# Tuning a minibinder to a pyrophosphorylase, swap by swap

The target is a pyrophosphorylase from Actinomycetes.

Target sequence: MARVLTSSEAKQAIQQMQSIINGGLTDQISQLDTQGQTLSDANVWDGPLAQQFRGDVWPQTKSALDKAKQELEDLRNQLDQISTNIFTAGGGE

Starting minibinder: NPNERSFSRFRRFFRFFLSSMIVDLTRLKRIVERLRDETGDDSLDDIAAKVDSILDLVEAAARNQ

In silico complex, binder last:
């Protein structure tokens, strides 16, 4: 069932999405990237499991996370544009 | 193997962290779907597709655990 949103409700929804992206998802990717890089350093951790991690498990995971990070940055920009449009159209100016 | 306990702890952390991201992305998807249903804005179709693409990428990363 569709519900009519006010301009204020639409702005709040956009801001909630921006908060999830900026305050949650981006930070989570950065923390995972740091941990994976640390464990890929043979001076920190070495052995057969470490070789499997840095040679296979982490490169595949990092590739997916790097692409997800790039797409999140694109999404952030699109949400900024939509927020500007709603702000202008909804009389926030 | 001197740090197997650390690797096991990292894998558990990694799995839960990716699961947390999936929850957040699902919340994003629901918000976008609500806005799309209410406004009919074509740019929200692009947003919904982007969220789905990101969710797919994170789910793929979770499967590599």

All structures and binding effects described here are computed, and none has been checked by experiment.

## 1. D46E

What happens when D46E lengthens an acidic side chain on the binder's second helix? Predicted affinity is essentially unchanged. Aspartate and glutamate both only graze the target's Gln78, so the extra methylene finds nothing new to hold. The starting design remains the baseline, the design against which the next variant is judged.

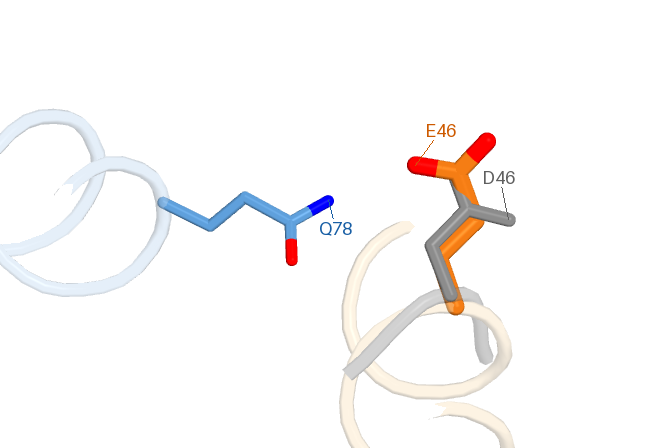
D46E beside target Gln78, with the old side chain in gray, the new one in orange and the target's residue in blue. Each close-up shows one of several predicted models, with close polar atoms joined by dashes; the text follows the consensus of the predictions, so the two can differ.

## 2. F7Y/S20K

How does the first helix take F7Y/S20K, which adds a hydroxyl and a positive charge? The pair brings a predicted gain and becomes the baseline. Binder Tyr7 keeps phenylalanine's contacts with target Trp45 and Phe53, a natural setting for an aromatic ring, but leaves Leu49. Binder Lys20 gives up serine's hydrogen bond to target Gln28, which now bonds to binder Asp24. Because the swaps arrive together, neither can be credited alone.

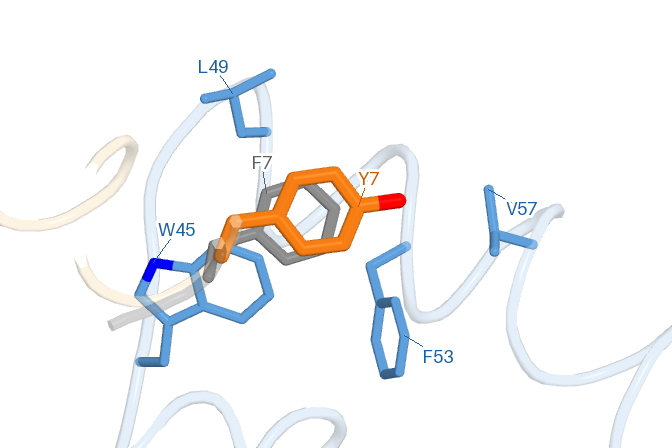
F7Y among target Trp45, Leu49, Phe53 and Val57.

## 3. F10H/L28K/E38P

What about F10H/L28K/E38P, spread along the first helix? The result is a large predicted loss, and the variant is dropped. It cannot be placed reliably on the target, so only the old contacts offer clues. Binder Phe10 lies against target Gln35, Gly36, Leu39 and Phe53, binder Leu28 against target Met17, Ile20 and Ile21, and binder Glu38 against target Arg3 and Leu5. Polar groups may be costly to bury in the greasy patches, and proline may distort the helix, but the causes cannot be separated.

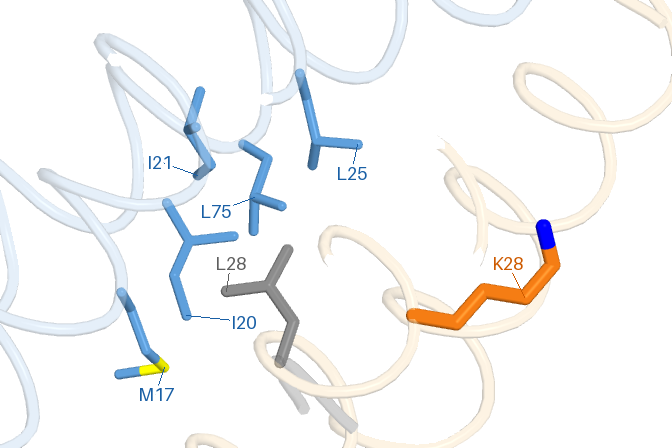
L28K, with the variant laid onto the earlier design's pose, near target Met17, Ile20 and Ile21.

## 4. F17A

Does it matter if F17A removes a ring from the first helix? The swap is predicted to be harmless, though no improvement, and the baseline stays. Binder Phe17 touches target Gln28, Gln31 and Leu32, whereas alanine reaches only Leu32. A hydrogen bond from binder Asn3 to the backbone of target Asp46 also disappears. The ring apparently contributes little overall, despite its size.

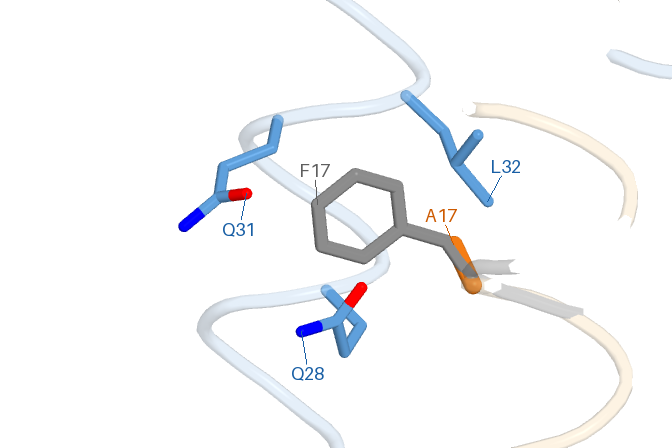
F17A facing target Gln28, Gln31 and Leu32.

## 5. D24S

What follows when D24S puts a short, neutral side chain midway along the first helix? The modelled interaction gets weaker, so the binder keeps Asp24. Serine still touches target Leu25 but loses Ile20 and the hydrogen bond to Gln28. Farther along, binder Leu28 and Leu35 part from target Ile20 and Ala13, respectively. Aspartate's carboxylate is a good acceptor for a glutamine amide, and serine is probably too short to stand in.

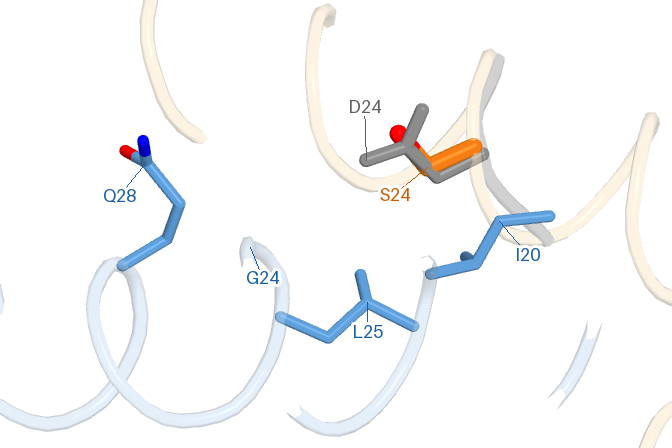
D24S with target Ile20, Gly24, Leu25 and Gln28.

## 6. L44Y

How does an aromatic ring fare early in the second helix, as in L44Y? Predicted affinity is higher, and this variant becomes the baseline. Leucine only brushes target Ile82, while tyrosine brushes both Ile14 and Ile82. Such light contact hardly explains the result. Distant adjustments may contribute: binder Asn3 gains a backbone hydrogen bond to target Trp45 and binder Ala61 meets target Leu65, although binder Ile47 leaves target Gln78.

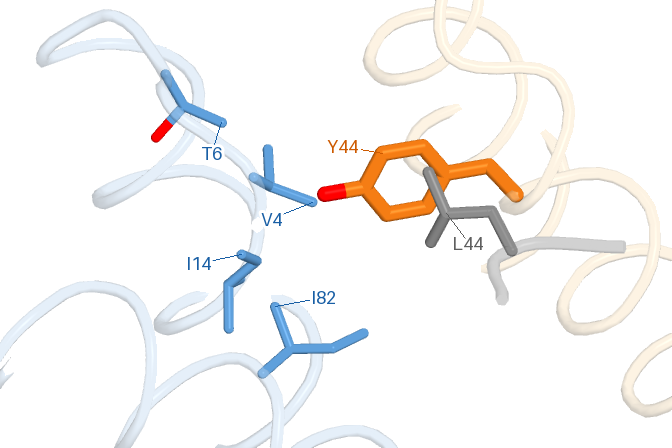
L44Y near target Val4, Thr6, Ile14 and Ile82.

## 7. M21W/S43F

What does M21W/S43F do by placing a large ring on each helix? It is computed to be unfavorable and is set aside. Binder Trp21 keeps methionine's contacts with target Leu25, Gln28 and Ile29 and adds Leu72, but the backbone hydrogen bond to Gln28 is lost. Binder Phe43 reaches target Ile82, where serine has no lasting partner. Meanwhile, binder Asn3 loses its hydrogen bonds to target Trp45 and Asp46, and binder Phe13 leaves target Gln31. The added bulk may unsettle more than it secures.

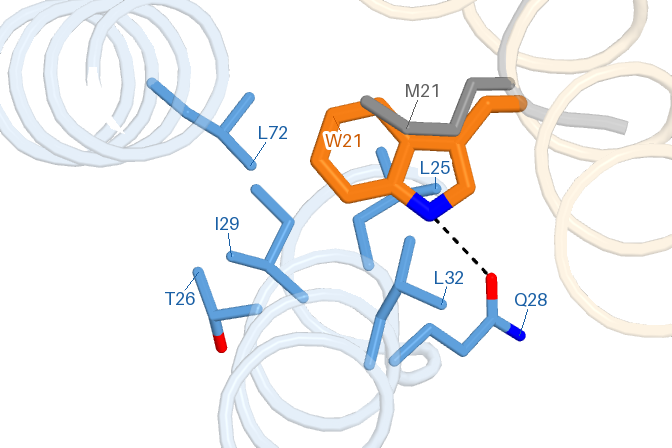
M21W amid target Leu25, Gln28, Ile29 and Leu72.

## 8. N1S

Does N1S, in the binder's opening loop, make a difference? The modelled interaction is about as strong as before, and the swap is not kept. Neither asparagine nor serine holds any persistent contact with the target, which probably explains the indifference.

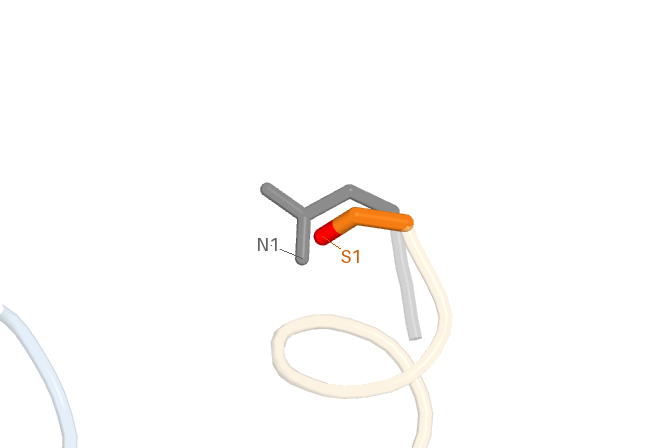
N1S, with no target residue close enough to be drawn.

## 9. L28H/A61V

How does L28H/A61V turn out, with a swap in each helix? Predicted affinity is far lower, and the baseline stands. No trustworthy bound arrangement emerges, so the new contacts are unknown. In the baseline, binder Leu28 rests on target Met17, Ile20 and Ile21, and binder Ala61 on target Leu65. As in variant 3, a polar replacement for Leu28 is a plausible cause. However, valine is bulkier than alanine and less suited to a helix, so it could also be responsible.

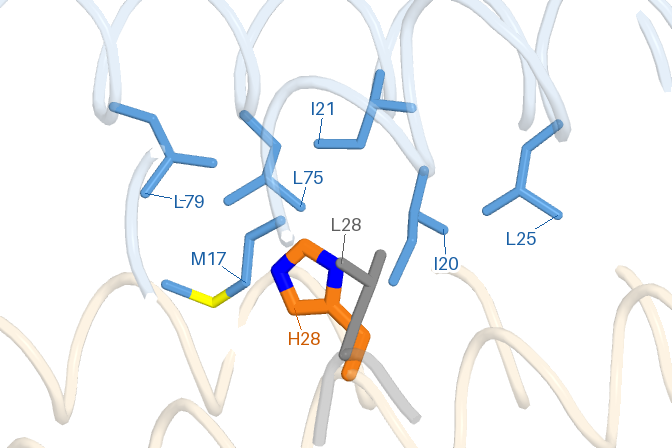
L28H with target Met17, Ile20, Ile21 and nearby leucines.

## 10. L57Q

What if L57Q makes a position late in the second helix polar? The swap is computed to be neutral and is not adopted. Leucine touches target Lys67 and Ala68, while glutamine retains only Lys67. Binder Lys20 settles against target Gln28, and binder Lys50 loses its salt bridge to target Glu71. Position 57 seems not to depend on a hydrophobic side chain.

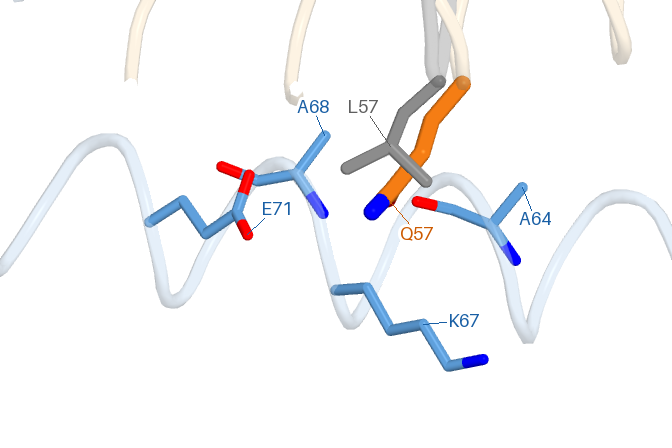
L57Q alongside target Ala64, Lys67, Ala68 and Glu71.

## 11. K50H

What comes of K50H, in the middle of the second helix? It is predicted to be harmful, so lysine stays. Binder Lys50 lies along target Glu71 and Leu75 and forms salt bridges with Glu71 and Asp74. Histidine keeps the Leu75 contact and hydrogen-bonds to Glu71, but makes neither bridge. Being shorter and mostly uncharged, it probably suits this acidic patch less well. Contacts also shift elsewhere, including loss of the hydrogen bond from binder Asn3 to target Trp45.

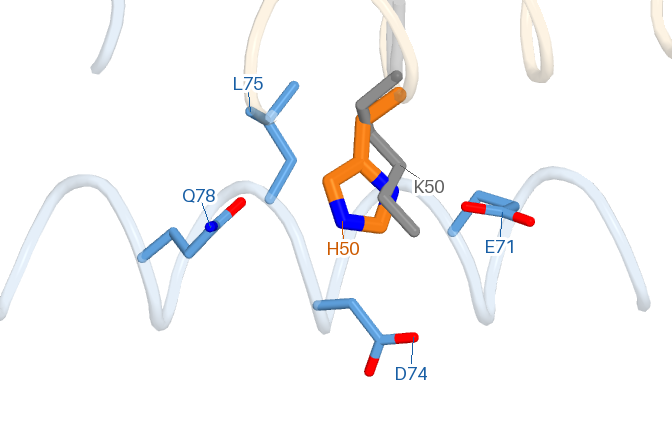
K50H opposite target Glu71, Asp74, Leu75 and Gln78.

## 12. L28I

How does the first helix respond when L28I moves a side chain's branch point? Predicted affinity holds about level, leaving the baseline in place. Isoleucine covers the same target residues as leucine: Met17, Ile20 and Ile21. Together with the lysine and histidine variants, this suggests that hydrophobic character matters more here than exact shape.

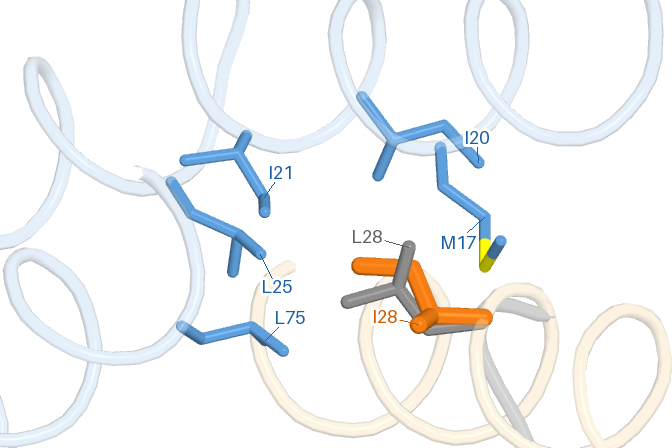
L28I against target Met17, Ile20 and Ile21.

## 13. K20H/Y44V

Where does K20H/Y44V lead, with histidine on the first helix and valine on the second? It gives a predicted loss and is discarded. Binder position 20 only skims target Gln28 with either side chain, while binder Val44 loses tyrosine's light touch on target Ile14 and Ile82. Binder Asp24 also loses its hydrogen bond to target Gln28, and binder Phe13 and Ala61 separate from target Gln31 and Leu65. A preference for tyrosine at 44 would agree with variant 6, but K20H may share the blame.

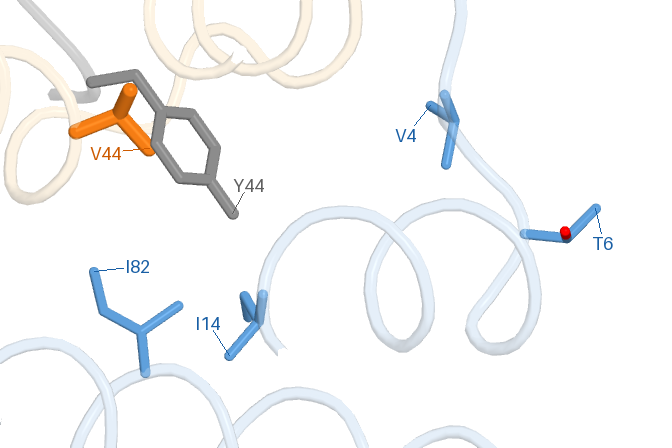
Y44V near target Val4, Thr6, Ile14 and Ile82.

## 14. F17L

What happens when F17L trades a ring on the first helix for a branched aliphatic chain? The modelled interaction gets stronger, and Leu17 joins the baseline. It keeps target Gln31 and Leu32 while releasing Gln28. Binder Glu4, Arg11 and Phe14 gain contacts with target Leu49, Phe53 and Trp58, respectively. In exchange, binder Tyr7 and Phe10 leave target Phe53 and Gly36, and binder Asn3 loses its backbone hydrogen bond to target Trp45. Since alanine is neutral here, leucine may offer a useful middle size, covering more surface while letting the helix resettle.

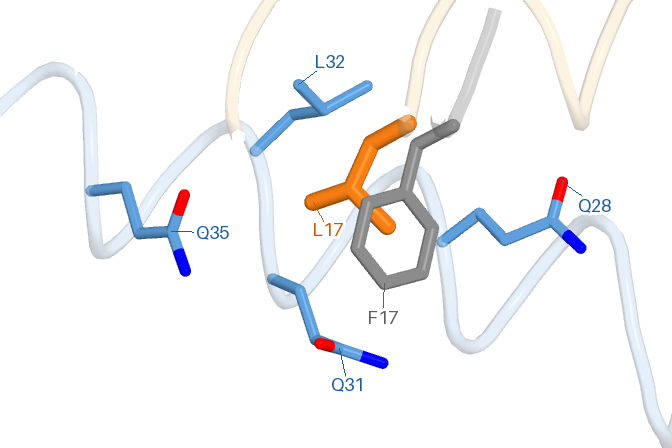
F17L facing target Gln28, Gln31, Leu32 and Gln35.

## 15. D46E

How does the second-helix swap D46E behave on the present baseline? There is no appreciable predicted gain or loss, and the variant is not retained. Glutamate now hydrogen-bonds to target Gln78, whereas aspartate has no stable partner, but binder Glu4 loses target Leu49. A new hydrogen bond may be worth little when it replaces bonds to water.

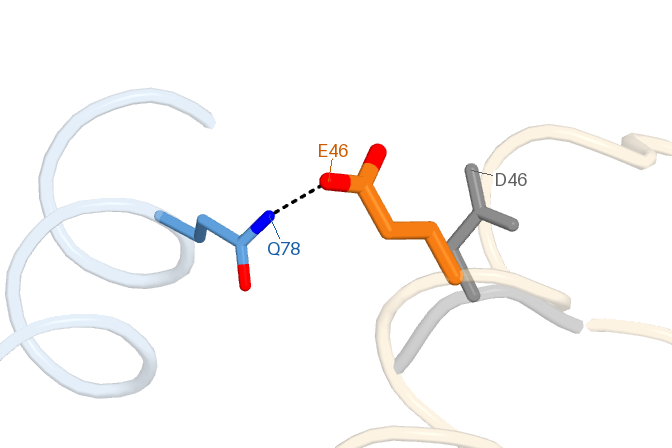
D46E next to target Gln78.

## 16. M21S

What is the effect of M21S, which makes a first-helix residue small and polar? Predicted affinity stays much the same, and the baseline keeps methionine. Serine gives up the packing against target Leu25, Gln28 and Ile29 but still hydrogen-bonds to Gln28. Binder Ile47 and Ile54 pick up target Gln78 and Leu75, while binder Asn64 lets go of target Val57 and Gln60. These changes may offset one another, so a well-connected residue is not necessarily indispensable.

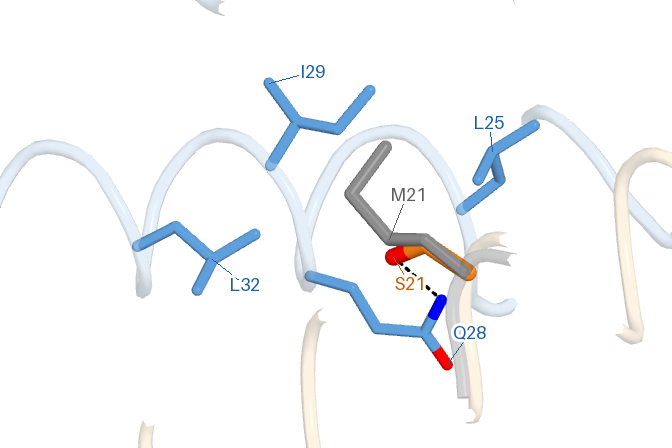
M21S with target Leu25, Gln28, Ile29 and Leu32.

## 17. F14M/E38G/D46E

How does F14M/E38G/D46E fare, with changes across both helices? The combination is computed to be favorable and becomes the baseline. Binder Met14 keeps phenylalanine's contacts with target Leu32, Gln35 and Trp58, and exchanges Thr61 for Gly36 and Phe53, perhaps because a flexible chain follows this surface more closely than a ring.

At the end of the first helix, binder Gly38 replaces glutamate's packing against target Arg3 and Leu5 with a backbone-to-backbone hydrogen bond to Leu5. Binder Glu46 bonds to target Gln78, binder Leu35 gains target Ile14, and binder Glu4 loses target Leu49. D46E alone is predicted to be neutral, which points toward the other swaps or a joint effect, without singling out either.

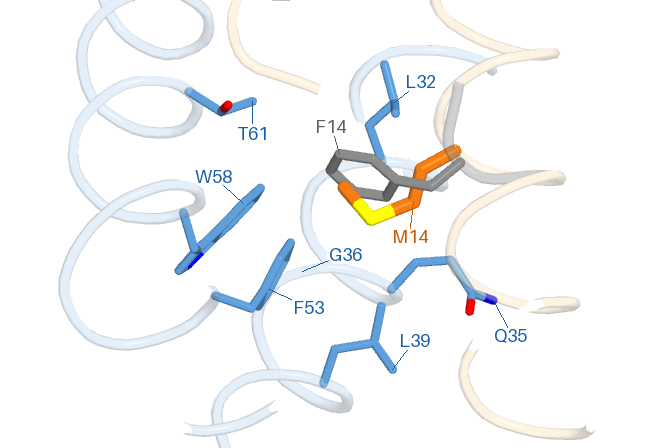
F14M among target Leu32, Gln35, Gly36, Phe53, Trp58 and Thr61.

## 18. L28I/I47V

What does L28I/I47V yield by altering an aliphatic residue on each helix? The modelled interaction is about equally strong, so the baseline is unchanged. Binder Ile28 again covers target Met17, Ile20 and Ile21. Binder Val47 touches target Gln78 instead of Leu75, and binder Glu46 loses its hydrogen bond to that glutamine. Binder Val51 takes up target Leu75, which may compensate, as may new contacts from binder Asn3 and Asp37 to target Trp45 and Ala2.

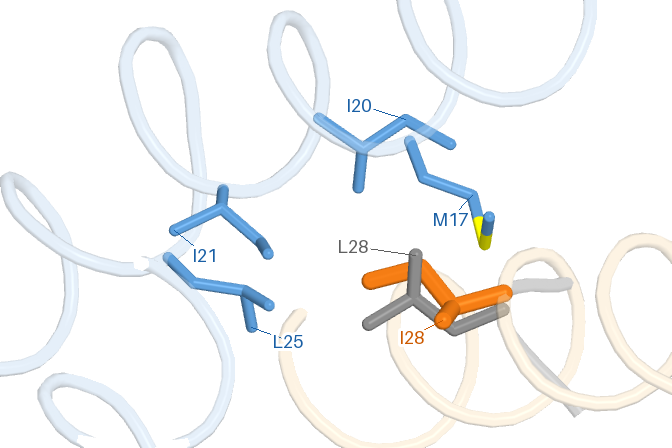
L28I beside target Met17, Ile20, Ile21 and Leu25.

## What the predictions favor

The best design is variant 17, which carries F7Y/F14M/F17L/S20K/E38G/L44Y/D46E and has a far higher predicted affinity than the start.

Its sequence: NPNERSYSRFRRFMRFLLSKMIVDLTRLKRIVERLRDGTGDDSYDEIAAKVDSILDLVEAAARNQ

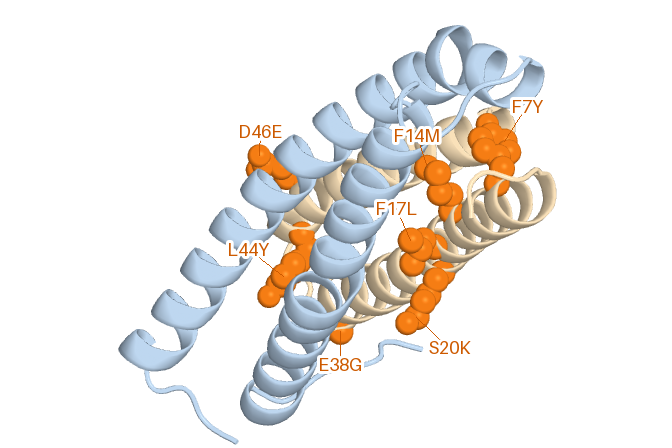
The whole final complex, with the target in pale blue, the binder in pale orange and side chains that differ from the start as orange spheres.

The predictions favor a long hydrophobic stripe on the binder's first helix. Aromatic residues at 7 and 10 meet target Leu39 and Trp45, while binder Met14, Leu17 and Leu18 gather around target Leu32, with leucine preferred to phenylalanine at 17. Binder position 28 suits leucine or isoleucine against target Met17, Ile20 and Ile21. Binder Ile31, Val32 and Leu35 continue the stripe, although no variant probes them.

Around this stripe, the models favor aspartate at binder position 24 for target Gln28, lysine at 50 for the target's acidic Glu71 and Asp74, and tyrosine at 44 near target Ile82. Binder Tyr7, Met14, Lys20 and Gly38 are supported only as parts of combinations, while serine at 21, either acid at 46 and glutamine at 57 are tolerated.

The predictions argue against serine at 24, histidine at 50, the pair K20H/Y44V, and large rings at 21 and 43 together. Above all, they suggest caution with polar or charged residues at 28, which appear in both of the largest predicted losses, though always alongside other swaps.